Engineer: The target is a DUF4440 domain-containing protein from Phyllobacterium, possibly just one domain of it: MNFFGSSISELLPFFVRSSVVSDSSSDVALWEMERGFWLSDAAYYTTFLAPDCIMVFPEPPGVLVGDEIIAALDKAPRWNKIEMQNQSLVSLDPHVAVLTYRATAQRGSEPAYEALCSSIYTHANSQWLLVHHQQTPLAVRPETANKPEGSEQWLEGKPTRGRSKSSKAG

The starting design is a 72-residue minibinder: MKYKMTEKEKEEAKKTYRKMKKEDPELFEYLTEEDLLKELEKDWKGWKEMFPFLEAAVEVLAKRFKREKKKQ

Predicted starting complex, target first:
């Protein structure tokens, strides 16, 4: 049987065993991979990004495809902290997974970046690869946007400054 | 309303474009210097926030223009 190539049919027992273990250990591995795409450098992307992966961001840059994604992060500082909340993984079949979550990312002294995110991974050649990622940025709350230096001042839809008053025992 | 590039920033973009095009002419087959400046000025603040290094923004735009032309 050669629909999948000869090496795949010889490995069926091991591949089936991996599929059965699937949800727990694959889930952990996929969430670790997702963290990697936030925190790691271009070498990580070269290893785990599918060749024609599509990423969708607000403009700019908008939609990036394939090696445009790697070019976009070349020499750039990466996020140095990522939190993922409301993580959900849906297995469409044994080799296709959809991840959704709320991201809170930080880098340098910039205000925290928040977005609703989705990613699609496909499994091929004993490896998961990222094939699609999209970020829907969320509005920054006034108190979380209370960072110093000069970025929030001209934005429309102005944050209300939360008062950071020290209270006194009184 | 519009995030204008300063003249210094425009000169830096032109110099970067010319250097990169000299190093890899095929990459810039479909992106002109004028196209580059037009794209960057659509939201210059956004480009600076997304791309700490100008070379990355220039390379992304050059690759995108090439990809978009190949769809014809």
């Amino acid at each position: 049987m050669n629909f999948f190539g000869s090496s795949i049919s010889e490995l069926l027992p091991f591949f089936v065993r991996s599929s059965v273990v699937s949800d727990s250990s694959s889930d952990v591995a996929l969430w670790e991979m997702e963290r990697g795409f936030w925190l790691s450098d271009a070498a990580y992307y070269t290893t785990f990004l599918a060749p024609d992966c599509i990423m969708v961001f607000p403009e700019p840059p908008g939609v990036l495809v394939g090696d445009e994604i790697i070019a976009a992060l070349d020499k750039a500082p990466r996020w140095n902290k990522i939190e993922m909340q409301n993580q959900s993984l849906v297995s469409l079949d044994p080799h296709v997974a959809v991840l959704t979550y709320r991201a809170t990312a930080q880098r340098g002294s910039e205000p925290a970046y928040e977005a609703l995110c989705s990613s699609i991974y496909t499994h091929a050649n004993s490896q998961w690869l990222l094939v699609h990622h999209q970020q829907t940025p969320l509005a920054v709350r006034p108190e979380t946007a209370n960072k110093p230096e000069g970025s929030e001042q001209w934005l429309e839809g102005k944050p209300t400054r939360g008062r950071s008053k020290s209270s006194k025992a009184g | 309303m519009k995030y204008k590039m300063t003249e210094k920033e425009k000169e830096e973009a032109k110099k970067t474009y010319r250097k990169m095009k000299k190093e890899d002419p095929e990459l810039f087959e479909y992106l002109t210097e004028e196209d580059l400046l037009k794209e960057l000025e659509k939201d210059w603040k956004g480009w600076k926030e997304m791309f700490p290094f100008l070379e990355a923004a220039v390379e992304v735009l050059a690759k995108r223009f090439k990809r978009e032309k190949k769809k014809q």

How does it sit?

Analyst: Plausible as they may be, all the structures and binding effects here are predictions, not measurements. Residues are the binder's unless I assign them to the target.

D43 and helix 3, through W47 and M50, cover the target loop containing F57, P60 and P61. In the following binder loop, F51 touches target P61 and A72, while P52 and F53 lie along target K75 to P77. Helix 4 rests E59 and V60 on target A71, with V60 also reaching A72. K63 and R67 form salt bridges with target D67 and E68, respectively, and R64 hydrogen-bonds to the target backbone at P61 and V63. This design is our initial reference, and any mutant that beats the reference replaces it.

Engineer: Which direction does binding move with Y to F at position 3, G to N at 46, F to A at 51 and R to T at 64?

Analyst: Downward, in the prediction, and the mutant has no reliable pose. Y3 has no steady contact and G46 only grazes target P60. Alanine removes the ring of F51, and threonine is probably too short for the backbone bonds of R64, but the blame can't be divided.

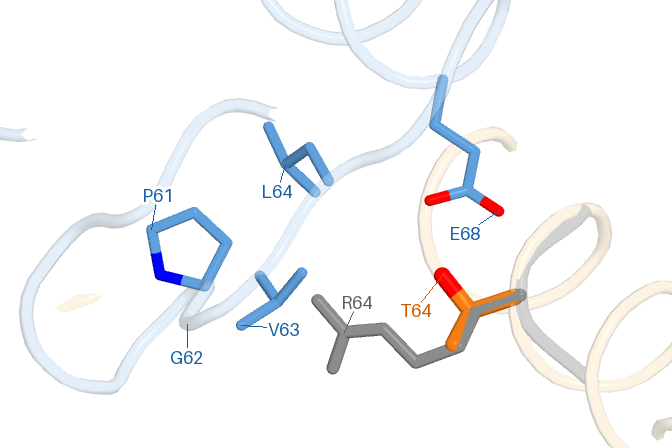
R to T at position 64, overlaid near target P61, V63 and E68, with the old side chain gray, the new one orange and target residues blue. Throughout, dashed lines are the polar contacts of just the one model drawn; the text follows the consensus of the predictions, so the two can differ.

Engineer: W to Y at position 47: good idea or bad idea for binding?

Analyst: Bad idea; predicted binding drops, with no dependable placement. W47 lies against target P60 and P61. Prolines stack well on aromatic faces, and tyrosine's smaller ring may cover them less fully.

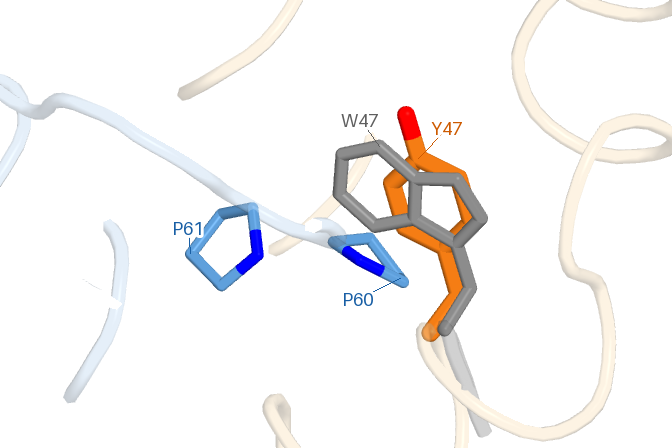
W to Y at position 47, overlaid beside target P60 and P61.

Engineer: Would K to G at position 45 with V to P at 60 count as affinity maturation?

Analyst: No, the pair erodes predicted affinity and leaves the docking uncertain. K45 makes no lasting contact, whereas V60 sits on target A71 and A72. Both replacements tend to destabilize helices, so either could disturb the binding surface.

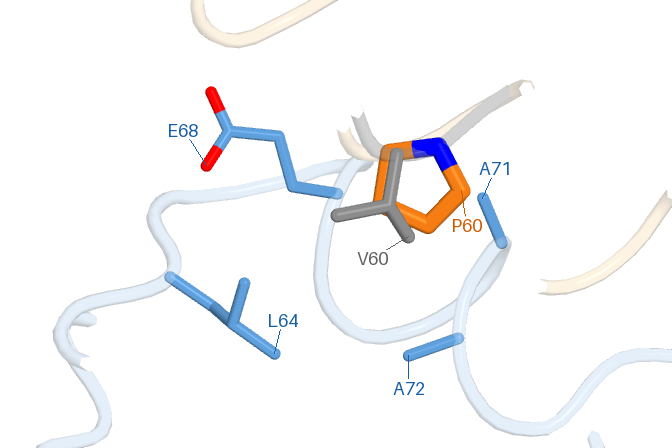
V to P at position 60, overlaid near target E68, A71 and A72.

Engineer: So if I introduce Y to L at position 3, A to L at 56, K to G at 63 and R to L at 64, does binding go down?

Analyst: Yes, it is predicted to drop, and no clear pose emerges. Y3 is off the interface, and A56 only brushes target A71 and A72. Glycine can't form the salt bridge of K63, nor leucine the side-chain hydrogen bonds of R64. Those are plausible costs, though neither is isolated here.

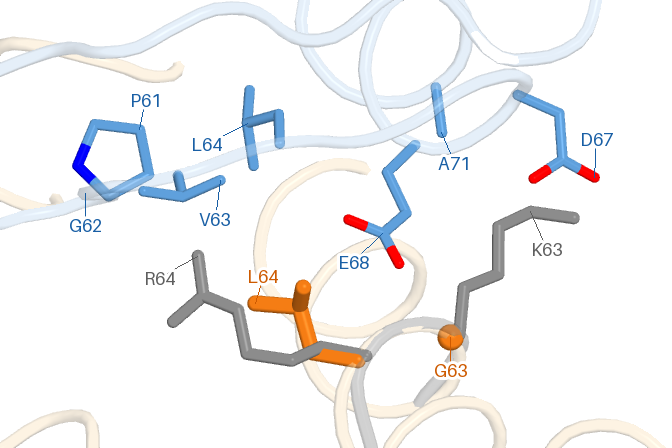
R to L at position 64 and K to G at 63, overlaid near target P61, V63 and D67.

Engineer: What happens to binding with Y to V at position 3, W to F at 47, A to E at 56 and R to K at 67?

Analyst: Modelled binding weakens, without a trustworthy pose. Phenylalanine offers the target prolines less surface than W47, and glutamate brings charge near the target's alanines. Lysine keeps the charge of R67 but may meet target E68 differently. Any of these could contribute.

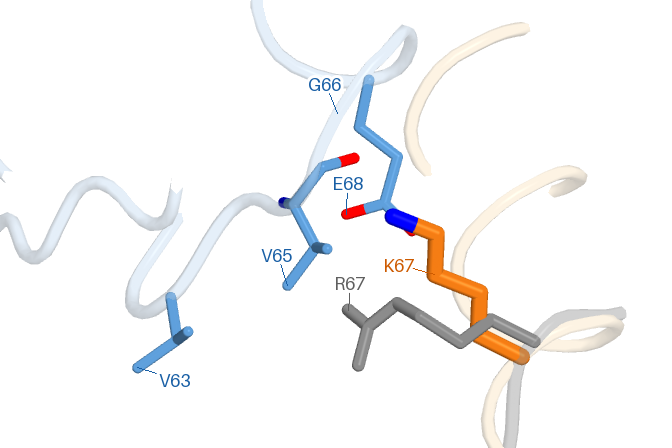
R to K at position 67, overlaid near target V65 and E68.

Engineer: Would V to W at position 60 make the binder better?

Analyst: Probably not; it looks worse in the prediction, which finds no convincing fit. Valine nestles against target A71 and A72, and I infer that the space is too tight for tryptophan.

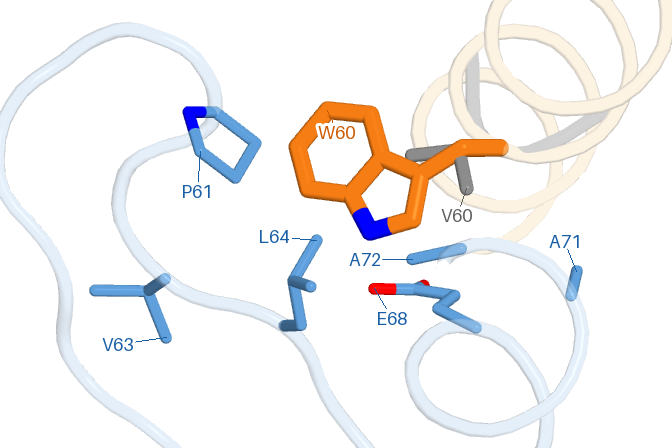
V to W at position 60, overlaid near target L64, A71 and A72.

Engineer: Which way does binding move with K to R at position 69?

Analyst: Nowhere; predicted binding stays about flat. The pose shifts, but neither side chain holds a contact with the target. The starting design remains the reference.

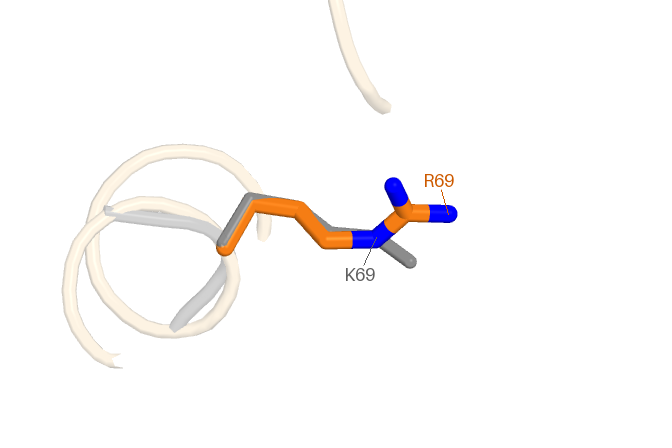
K to R at position 69, with no target residue close enough to be drawn.

Engineer: F to K at position 53: good idea or bad idea?

Analyst: Good idea; predicted affinity rises sharply. F53 touches target K75 and A76, whereas lysine touches only K75. A flexible, polar side chain may suit this loop position better, but the contacts don't explain so large a gain. This mutant becomes the reference.

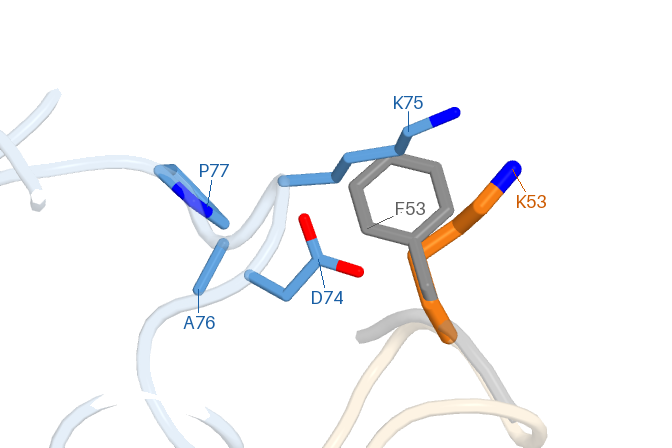
F to K at position 53, beside target K75 and A76.

Engineer: Would R to H at position 64 be an affinity-maturing change?

Analyst: No, it erodes predicted affinity severely, and the pose becomes unreliable. Arginine is long enough to donate hydrogen bonds to the target backbone at P61 and V63. Histidine, shorter and mostly neutral, probably can't reproduce them.

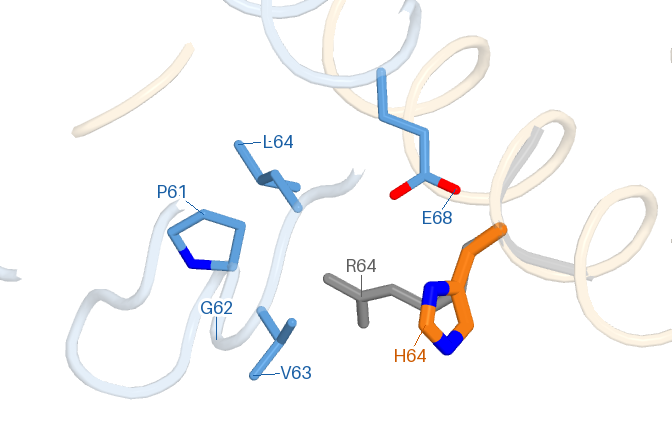
R to H at position 64, overlaid near target P61 and V63.

Engineer: If I introduce R to Q at position 67, does binding go down?

Analyst: Yes, computed binding drops steeply, with no settled placement. R67 lies on target V65 and pairs with target E68. Glutamine has less reach and no charge, so it probably sacrifices some packing along with the salt bridge.

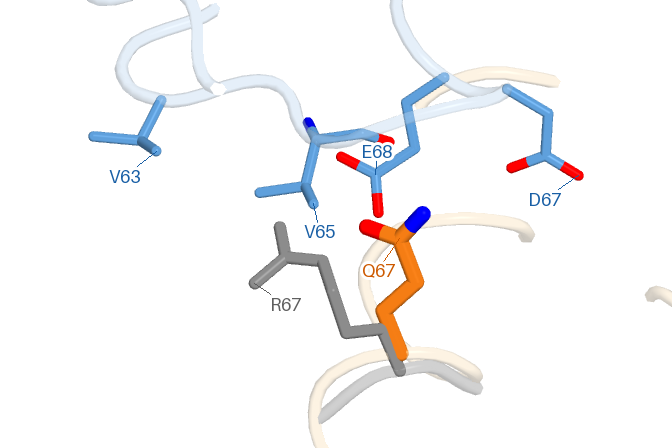
R to Q at position 67, overlaid near target V65 and E68.

Engineer: What consequence do M to F at position 50 and K to L at 63 have for binding?

Analyst: Predicted binding becomes stronger, with a shifted pose. In the reference, M50 touches only target P61; phenylalanine also reaches target F57, adding aromatic packing. Leucine stays against target D67 and E68 but gives up the salt bridge and the contact with target A71. That bridge seems dispensable in this combination, although neither mutation can claim the gain alone. Both carry forward with K53.

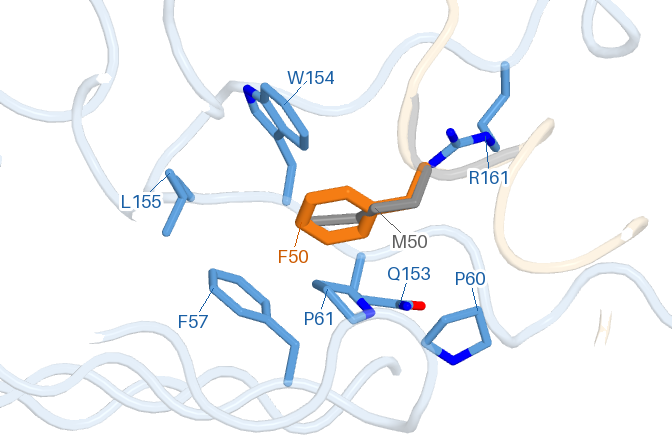
M to F at position 50, near target F57, P60 and P61.

Engineer: Would E to K at position 59 make the binder better?

Analyst: Probably not; the prediction looks worse. Both side chains rest on target A71. Since E59 sits near the like charge of target D74, reversing it sounds helpful, and the contacts leave the loss unexplained.

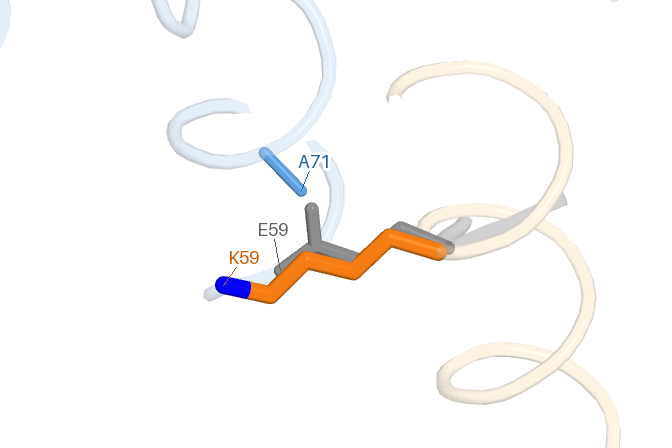
E to K at position 59, beside target A71.

Engineer: Which direction does binding move with D to A at position 43 and V to A at 60?

Analyst: Far downward, as modelled. The pose shifts, and F50 picks up target L64. A43 still touches target P60, but A60 only skims target E68 and A71, losing valine's packing on the target's alanines. That makes position 60 the likelier cause, without clearing position 43.

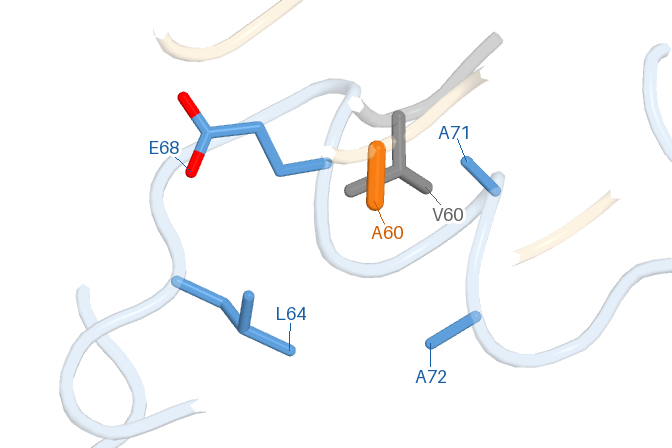
V to A at position 60, near target E68, A71 and A72.

Engineer: E to W at position 49, F to V at 51, V to R at 60 and L to H at 63: good idea or bad idea?

Analyst: Bad idea; predicted binding falls heavily, and no credible pose remains. In the reference, E49 touches target R161, F51 spans target P61 and A72, and L63 lies on target D67 and E68. All are disturbed together. Crowding a long, charged arginine into the place of V60 is one plausible problem.

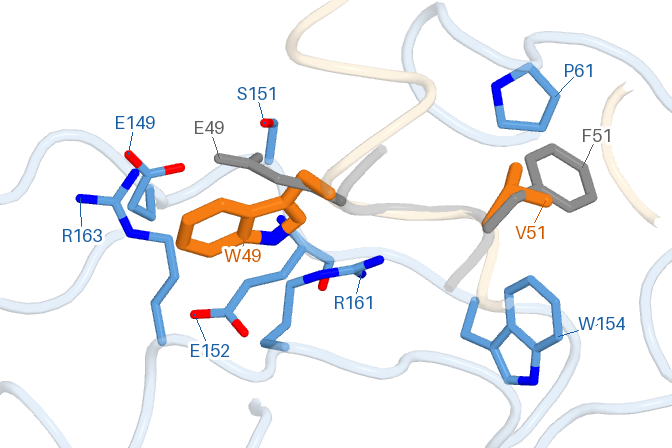
E to W at position 49 and F to V at 51, overlaid near target P61, W154 and R161.

Engineer: Would R to E at position 64 mature affinity?

Analyst: No, it greatly erodes predicted affinity. The pose shifts, the bonds to the target backbone disappear, and glutamate lands against target E68, like charge against like. As with histidine, losing arginine's hydrogen bonds probably matters, and repulsion may add to the cost.

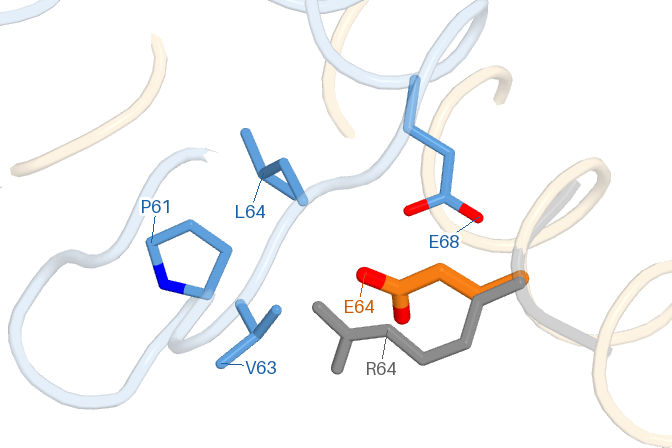
R to E at position 64, near target P61, V63 and E68.

Engineer: So if I introduce E to L at position 49, does binding go down?

Analyst: No, it holds roughly steady in the prediction. The pose shifts, and the contact with target R161 gives way to glancing touches on target E156, K158 and P159. The original contact apparently contributes little.

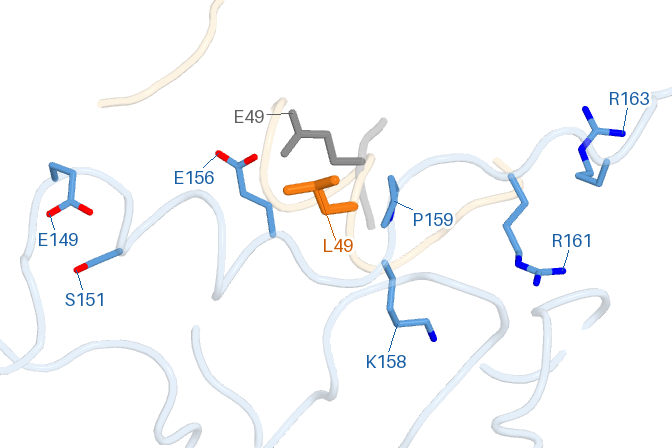
E to L at position 49, near target E156, K158, P159 and R161.

Engineer: What consequence does E to R at position 49 have?

Analyst: Essentially none; predicted binding is about unchanged. Arginine finds no stable partner, while a shift in pose brings A56 onto target A72. Position 49 seems tolerant of charge, and the reference keeps its glutamate.

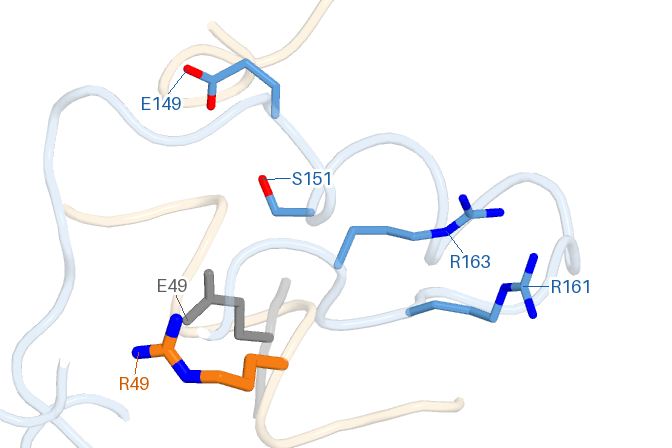
E to R at position 49, near target E149, R161 and R163.

Engineer: Would K to R at position 4, K to E at 8, F to I at 51 and A to N at 56 make the binder better?

Analyst: Probably, yes; predicted binding improves and the pose shifts. Positions 4 and 8 stay off the interface. Isoleucine keeps the contact with target A72 but lets go of target P61. Where A56 only grazes target A71 and D74, asparagine packs against target A71 and A72 and hydrogen-bonds to the backbone of both, and of target D74. Its amide suits exposed backbone at the end of a helix, making it an attractive explanation, though its effect isn't isolated. This mutant becomes the reference.

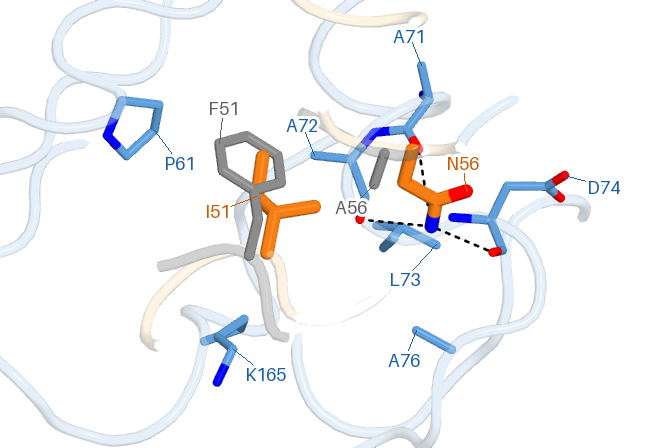
A to N at position 56 and F to I at 51, near target P61, A71, A72 and D74.

Engineer: Which design is best overall?

Analyst: That one, carrying R4, E8, F50, I51, K53, N56 and L63. It is predicted to bind far better than the start, with a confidently modelled interface. Its sequence is: MKYRMTEEEKEEAKKTYRKMKKEDPELFEYLTEEDLLKELEKDWKGWKEFIPKLENAVEVLALRFKREKKKQ

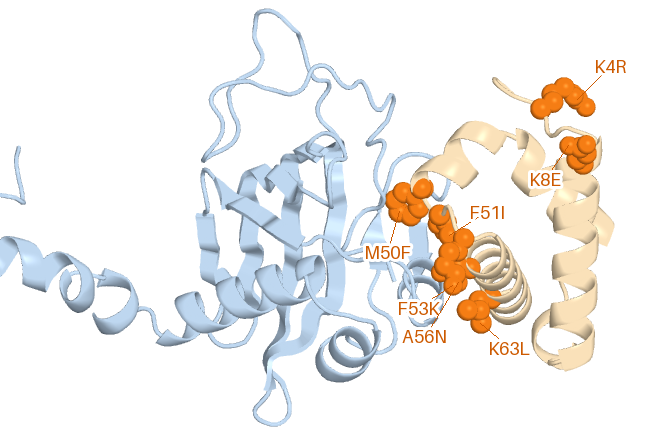
The final complex, with the target pale blue, the binder pale orange and side chains that differ from the start as orange spheres.

Engineer: What does this target want from a binder?

Analyst: The predictions favor broad aromatic cover for the target loop: tryptophan at 47 on target P60 and P61, with phenylalanine at 50 reaching target F57. They favor arginine at 64 for the target backbone, arginine at 67 for target V65 and E68, and compact valine at 60 on target A71 and A72.

Lysine at 53, finally resting on target A76, brings the clearest individual gain. F50, I51, L63 and the backbone-binding N56 have support only in combinations, while positions 49 and 69 look tolerant. The predictions argue against a smaller ring at 47, lysine at 59, bulk at 60 and probably alanine or proline there too, and shorter, neutral or acidic replacements for the arginines at 64 and 67.